The target was phenazine biosynthesis-like domain-containing protein from Bilateria, possibly a single domain of it.

Target sequence: MNEISIYTVDAFTSSPFTGNPAAVCLLEDDISDNLKQKIAAEMNISETAFVTKAKGSDFTSDSNFSLRWFTPSTEVPLCGHATLAAATVLYRVAGNTNQLISFSTKSGILTAEKDGGMIVLDLPSNPPEEVSVEEYRDLIHLVAGDLPVKQCYLSKHTKKLLVRVEV

Starting minibinder sequence: SSKLVVEVKDGKLYIGDPDDAPFYADVVVEDDISDELLEALAQLGIQVELEGDDLWIRIDIDEVLRNVAEARKNGKTFRLNRTVERSSQ

Predicted starting complex, target first:
């Protein structure tokens, strides 16, 4: 039975957002989406971030990781505070030596950078927000047909729709 | 001419020649093999990525609606090929 290292990050920031604590899992090898969701449900805090390194790399010297976020009930395509938590664990717990860390995510490439004693994130200016599938039924049907849609997100100012389809 | 379709079947993404796929939506993508469908989707404002157990589809709403309006203005019918195996009907 493999153990998965889970870190809880408690941000003491002046952030206006509610989800203060986040869990971070550092994954040597990727795990199934079902297991990620079960872990996030068991953690039962706002988000659990899963940071996966490339095969043959390590968390100390590599600068490129995959990053995904799960609430207790579902995956989300972006979570700013959990991204900060992931970067914090990489820099502070894993001792990552890079000035710049890049995350491959469902919202594109995000970066974290050391700046003195702080971590600076580059996040999208138009984060996707969940919308009902019904609101975009005709467009989704045009593009995805009858494929089963799990979730739908909209980035309002760019008018980009992100549709998650079960396979 | 060669056509490519995107098909999700049994948890796998299939991109292939429509003449080999068992079920089609009424969509035609005219062009080369494998990379052509992704390119044609991108030209329409659509990006597709398989991640874990799910297919993620990114839609540029304005771009797609513009392409539909252009096709209607020119008397063309334009739809993407969404090859889905029919469940019980």
């Amino acid at each position: 039975m493999n153990e998965i290292s889970i870190y809880t990050v408690d941000a003491f920031t002046s952030s206006p957002f509610t989800g203060n604590p986040a869990a971070v899992c550092l994954l040597e090898d990727d795990i199934s989406d079902n297991l990620k969701q079960k872990i996030a449900a068991e953690m039962n805090i706002s988000e659990t971030a899963f940071v996966t390194k490339a095969k043959g790399s390590d968390f100390t010297s590599d600068s490129n990781f995959s990053l995904r976020w799960f609430t207790p009930s579902t995956e989300v395509p972006l979570c700013g505070h959990a991204t900060l938590a992931a970067a914090t664990v990489l820099y502070r717990v894993a001792g990552n030596t890079n000035q710049l860390i890049s995350f491959s995510t469902k919202s594109g490439i995000l970066t974290a950078e050391k700046d003195g004693g702080m971590i600076v994130l580059d996040l999208p200016s138009n984060p996707p927000e969940e919308v009902s599938v019904e609101e975009y039924r005709d467009l989704i049907h045009l593009v995805a047909g009858d494929l089963p849609v799990k979730q739908c997100y909209l980035s309002k100012h760019t008018k980009k729709l992100l549709v998650r389809v079960e396979v | 001419s060669s056509k490519l379709v995107v098909e999700v079947k049994d948890g796998k993404l299939y991109i292939g020649d429509p003449d080999d796929a068992p079920f089609y939506a009424d969509v035609v993508v005219e062009d080369d093999i494998s990379d052509e469908l992704l390119e044609a989707l991108a030209q329409l404002g659509i990006q597709v990525e398989l991640e874990g157990d799910d297919l993620w589809i990114r839609i540029d709403i304005d771009e797609v609606l513009r392409n539909v309006a252009e096709a209607r203005k020119n008397g063309k019918t334009f739809r993407l090929n969404r090859t889905v195996e029919r469940s019980s009907q």

Every structure and outcome described here came from a computed model of the interface, and none was measured.

## Candidate 1: G52I and D54M

The G52I/D54M variant was predicted to bind less well than the starting design, which remained the current lead. In the binder's loop, G52 had grazed target D33, while D54 had formed salt bridges with target K150 and R164. The variant could not be placed with confidence. Methionine cannot pair with those charges, and isoleucine restricts a backbone that glycine leaves flexible, so either substitution could have been responsible.

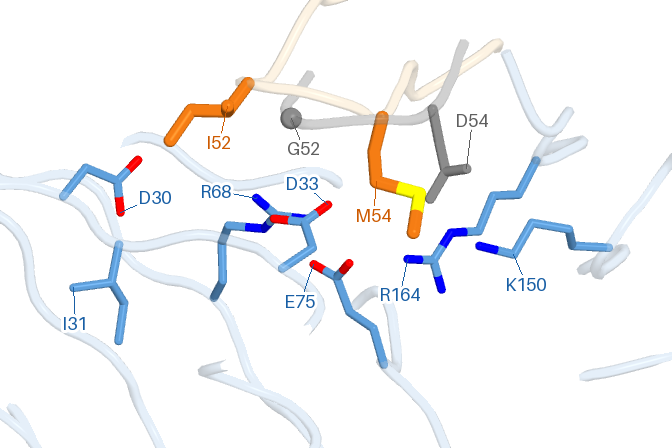
G52I and D54M overlaid on the earlier pose near target D33, K150 and R164, with old side chains gray, new ones orange and target residues blue. The close-ups each come from a single predicted structure, whose polar contacts are dashed; the text goes by what most predictions agree on, which may be fewer bonds.

## Candidate 2: E49D and V64T

Introducing E49D and V64T improved predicted binding, and both were carried into the current lead. On binder strand 2, the shorter D49 kept the salt bridge to target K106 and also packed against it. On helix 2, T64 lost valine's faint contact with target L139 and L142.

Nearby, binder E51 exchanged its salt bridges to target R68 and K106 for hydrogen bonds to S66 and, through the backbone, K106. Binder D53 now packed against target D33. The closer fit at K106 may have helped, but neither substitution was tested alone.

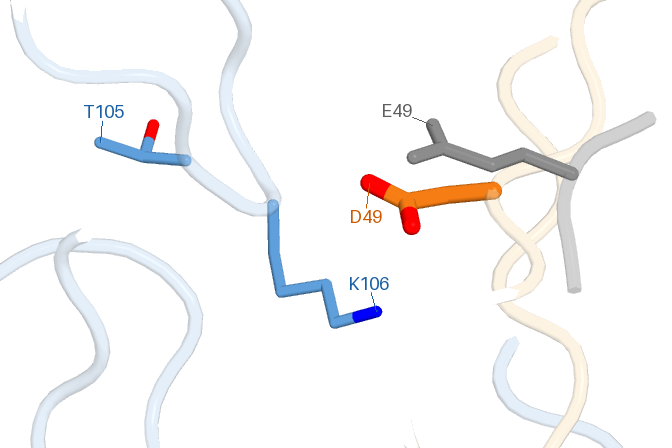
E49D beside target T105 and K106.

## Candidate 3: D49N and D62E

Predicted binding strength for D49N with D62E was far below that of the current lead. Binder D49 had formed a salt bridge with target K106, and D62, on helix 2, another with target K159. Asparagine removed the first charge, while glutamate kept the second on a longer side chain. No reliable pose emerged, and the two effects could not be separated.

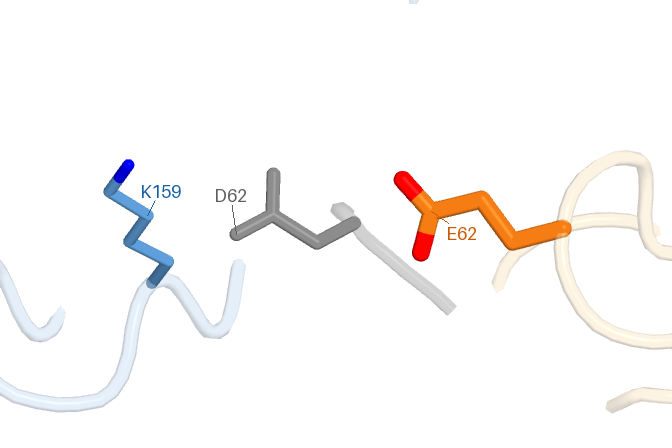
D62E overlaid on the earlier pose beside target K159.

## Candidate 4: L4F

With L4F in place, the binder fell far short of the current lead in the prediction. L4, in a loop near the binder's N terminus, had packed against L142 on a target helix. Phenylalanine is also hydrophobic, but its rigid ring may have been too bulky here. The variant's position was too uncertain to confirm this.

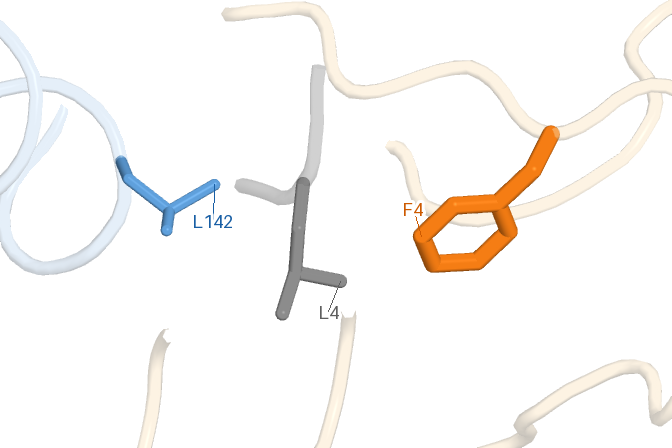
L4F overlaid on the earlier pose beside target L142.

## Candidate 5: D49P

The D49P variant was predicted to bind much more weakly than the current lead, and its placement was unresolved. Proline removed the charge that had paired with target K106. It also lacks a backbone amide hydrogen and suits strands poorly, so it may have distorted binder strand 2 as well.

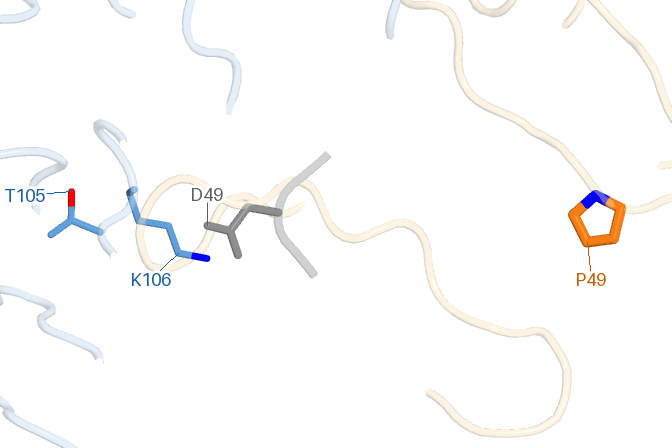
D49P overlaid on the earlier pose near target T105 and K106.

## Candidate 6: D54T

Introducing D54T brought a steep decline in predicted binding. Binder D54 had rested against target K150, R164 and V165, forming salt bridges with the lysine and arginine. Threonine is polar but neutral, and the variant had no dependable pose, suggesting that this basic patch needed an opposing charge.

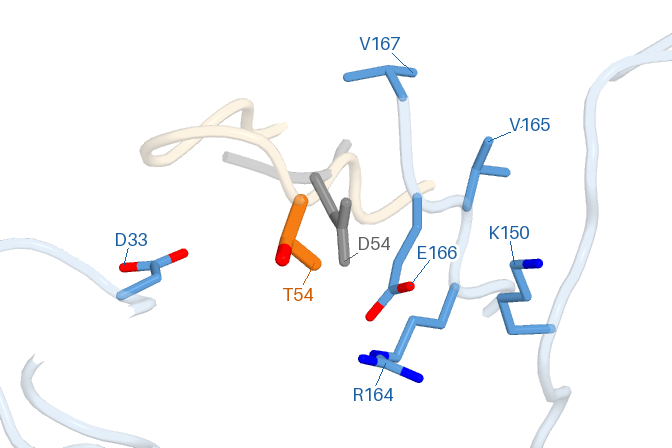
D54T with target D33, K150, R164 and V165.

## Candidate 7: V6T

For V6T, computed binding strength was much lower than for the current lead. V6, in the binder's N-terminal loop, had made a backbone hydrogen bond with target L142. Threonine has nearly the same shape and could in principle keep that bond, so the contact did not explain why the model lost confidence in the pose. The added hydroxyl may have been unwelcome in hydrophobic surroundings.

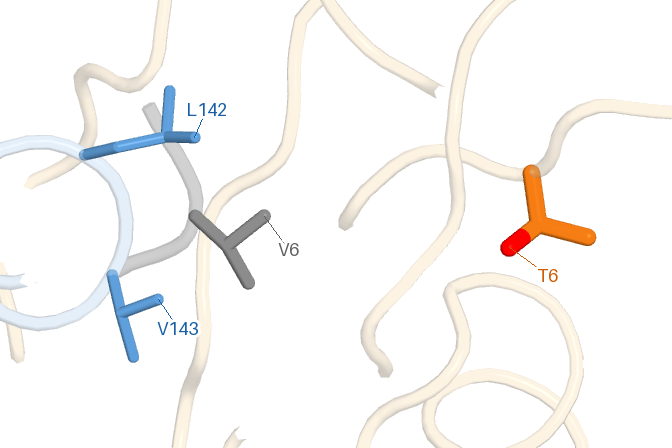
V6T overlaid on the earlier pose near target L142 and V143.

## Candidate 8: E51K and D53S

Carrying E51K and D53S, the binder was predicted to underperform the current lead by a wide margin. In the binder's loop, E51 had hydrogen-bonded to target S66 and packed against R68, while D53 had packed against target D33 and made a backbone hydrogen bond with it.

Both binder residues lay near like charges, target D30 and D33 respectively, so the substitutions might have eased repulsion. However, lysine would bring a positive charge toward R68, and serine offers less packing surface. Without a trustworthy pose, the cause remained open.

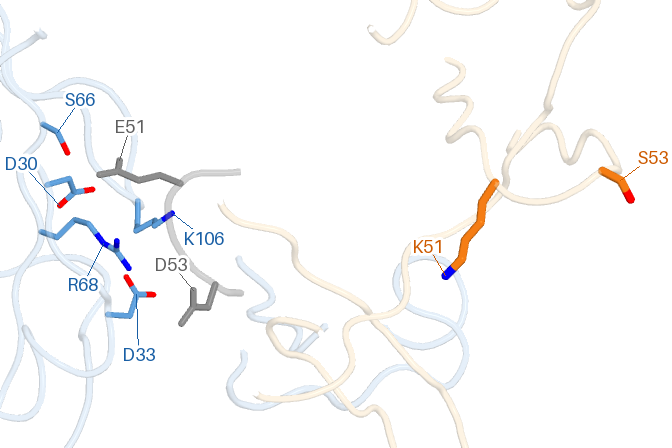
E51K and D53S overlaid on the earlier pose near target D30, D33, S66, R68 and K106.

## Candidate 9: D53E

The D53E variant bound far less well than the current lead, according to the model, and could not be positioned reliably. Binder D53 had sat against target D33 despite their shared charge. Glutamate preserved that charge and added a methylene group, suggesting that this loop position was sensitive to side-chain geometry.

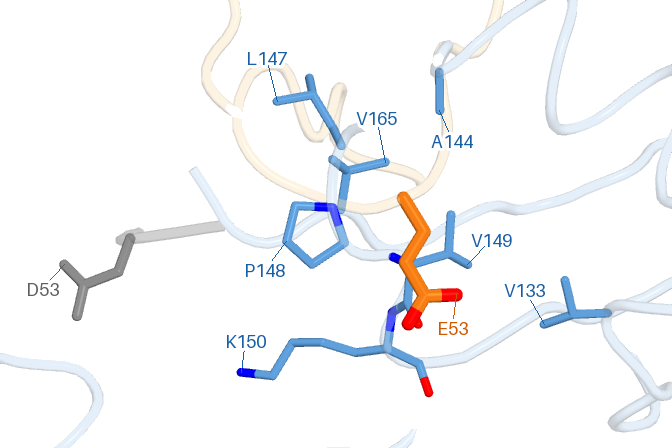
D53E overlaid on the earlier pose, with target residues including L147, K150 and V165.

## Candidate 10: D54L

Introducing D54L sharply reduced predicted binding and left the pose uncertain. Leucine resembles aspartate in shape and might have packed against target V165, but it could not replace the salt bridges to K150 and R164. Together with D54T and the earlier D54M pairing, this pointed to charge as the likely requirement.

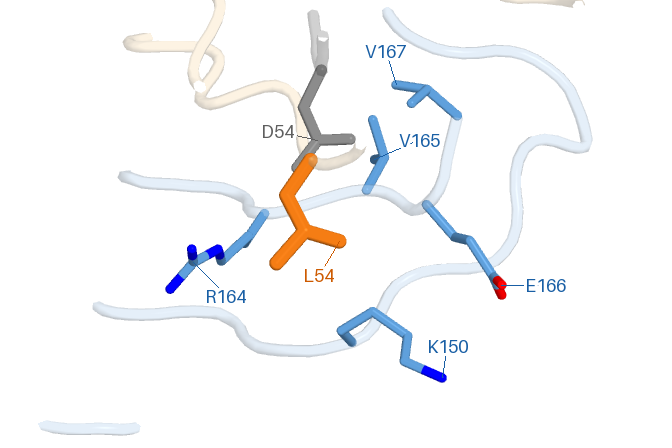
D54L with target K150, R164 and V165.

## Candidate 11: D49K and E51D

Expected binding strength for D49K with E51D lay well below that of the current lead. Lysine put a positive charge where binder D49 had paired with target K106. Aspartate shortened the side chain with which binder E51 had reached target S66 and R68. Repulsion and lost reach were both plausible causes, but no credible pose was available to distinguish them.

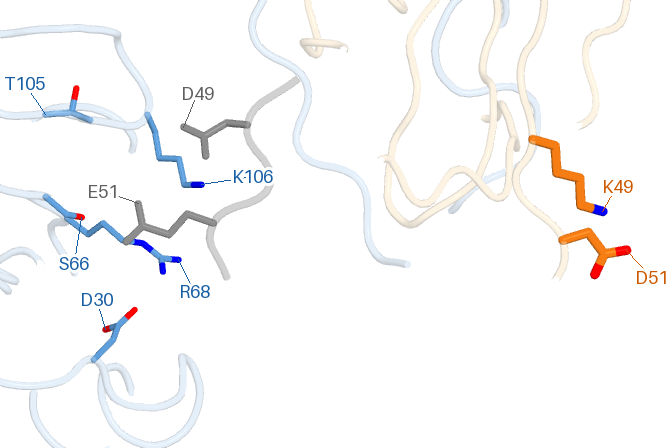
D49K and E51D overlaid on the earlier pose near target S66, R68 and K106.

## Candidate 12: L4I and D49S

With L4I and D49S in place, the binder trailed the current lead badly in the prediction and had no settled placement. Isoleucine moved the branch point of the side chain that had packed against target L142, and serine gave up the salt bridge to target K106. The result fitted a preference for an acid at binder position 49, although L4I could also have contributed.

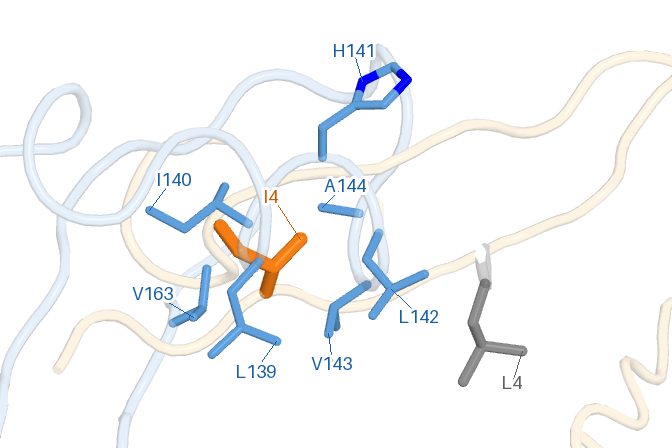
L4I overlaid on the earlier pose near target L139, L142 and V143.

## Candidate 13: V5I and I59A

The V5I/I59A variant was modelled as a much poorer binder than the current lead. V5, in the binder's N-terminal loop, had only brushed target H141 and L142. I59, on strand 3, had packed against target V143 and L161 and shared a backbone hydrogen bond with L161. Alanine would remove most of that hydrophobic surface, making it the likelier cause, but it was not tested alone and the pose was unreliable.

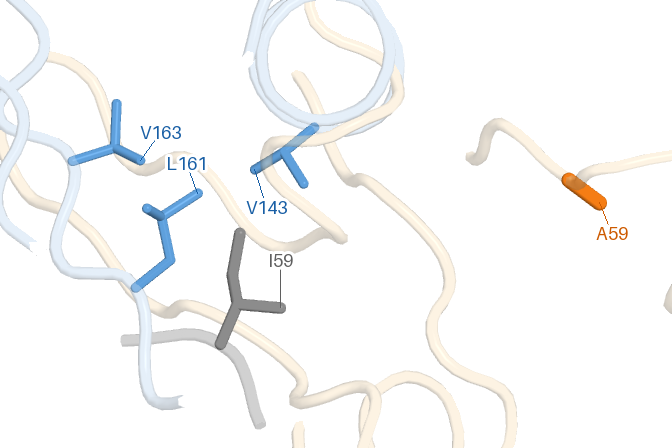
I59A overlaid on the earlier pose near target V143, L161 and V163.

## Candidate 14: Q47E and T64V

Introducing Q47E and T64V raised predicted binding, and this pair became part of the current lead. Binder position 47, on strand 2, made no lasting contact with the target as either residue. Restoring V64 recovered a light touch on target L139 and L142, whose hydrophobic side chains suit valine, while binder D54 stopped packing against target V165. These small shifts did not clearly explain the gain. The return to valine did suggest that T64 had been dispensable in candidate 2.

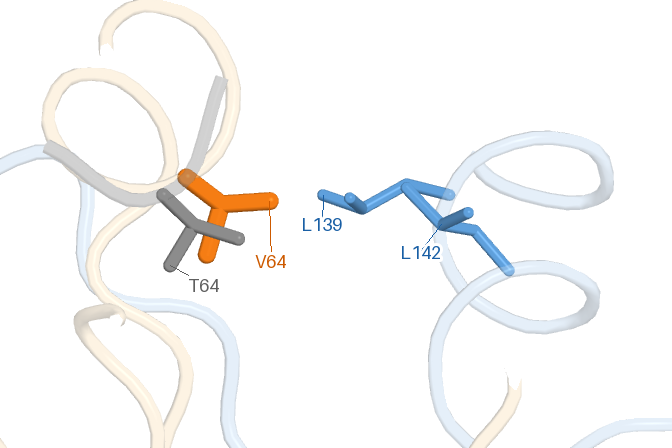
T64V beside target L139 and L142.

## Candidate 15: E7L and I61N

Predicted binding strength for E7L with I61N dropped far below that of the current lead. Binder E7, in a loop, had scarcely reached target L147. I61, on helix 2, had packed against target L139, K159 and L161, with a backbone hydrogen bond to K159. A polar asparagine would suit that largely hydrophobic site poorly, although the paired substitutions and doubtful pose prevented a firm attribution.

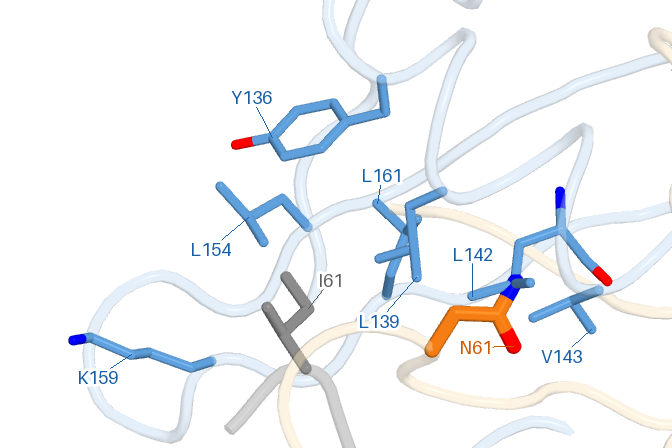
I61N overlaid on the earlier pose near target L139, K159 and L161.

## Candidate 16: R82I

With R82I in place, the binder was predicted to outperform the current lead, and the substitution was kept. R82, on binder strand 4, had made no stable contact with the target, whereas I82 packed against target V143 and L147. Binder V64 also settled against target L139 and V143, and D54 regained its contact with V165, although binder V6 no longer packed against V143. Isoleucine favors strands and probably gave this hydrophobic patch a better partner than charged arginine had.

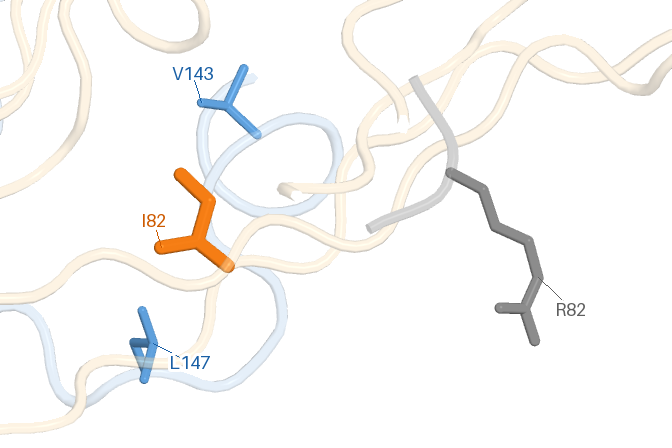
R82I beside target V143 and L147, with the old binder overlaid on the new pose.

## The resulting design

Candidate 16 was the best design overall, differing from the start by Q47E, E49D and R82I. It was predicted to bind far better than the starting design, with a confidently modelled interface.

Final sequence: SSKLVVEVKDGKLYIGDPDDAPFYADVVVEDDISDELLEALAQLGIEVDLEGDDLWIRIDIDEVLRNVAEARKNGKTFRLNITVERSSQ

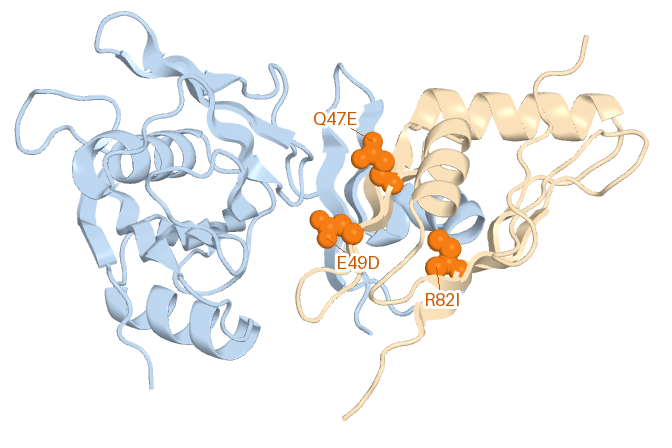
The final complex, with the target pale blue, the binder pale orange and side chains that differ from the start shown as orange spheres.

## What the predictions favored

The modelled interface rested on strand pairing, with backbone hydrogen bonds from binder L55, I57, I59 and I61 to target V165, V163, L161 and K159, and from binder L80 to target L142. Along this strand, binder W56 covered a broad surface that included target P77, Y153, L162 and R164, though it was never varied.

Against target L139, L142, V143, L147 and L161, the predictions favored aliphatic side chains: isoleucine at binder position 82 and, on evidence from paired substitutions, isoleucine at 59 and 61 and valine at 64. Around this patch they favored acids facing the target's basic residues, most clearly D54 at K150 and R164 and D49 at K106. Binder D60 and D62 paired similarly with target K160 and K159.

The predictions argued against removing the negative charge at binder position 49 or 54, and more tentatively against shrinking I59 or making I61 polar. Even L4F, V6T and D53E were strongly disfavored, so chemical similarity was no guarantee of a fit. The only single substitution that improved predicted binding turned a residue with no steady contact into a hydrophobic partner for target V143 and L147.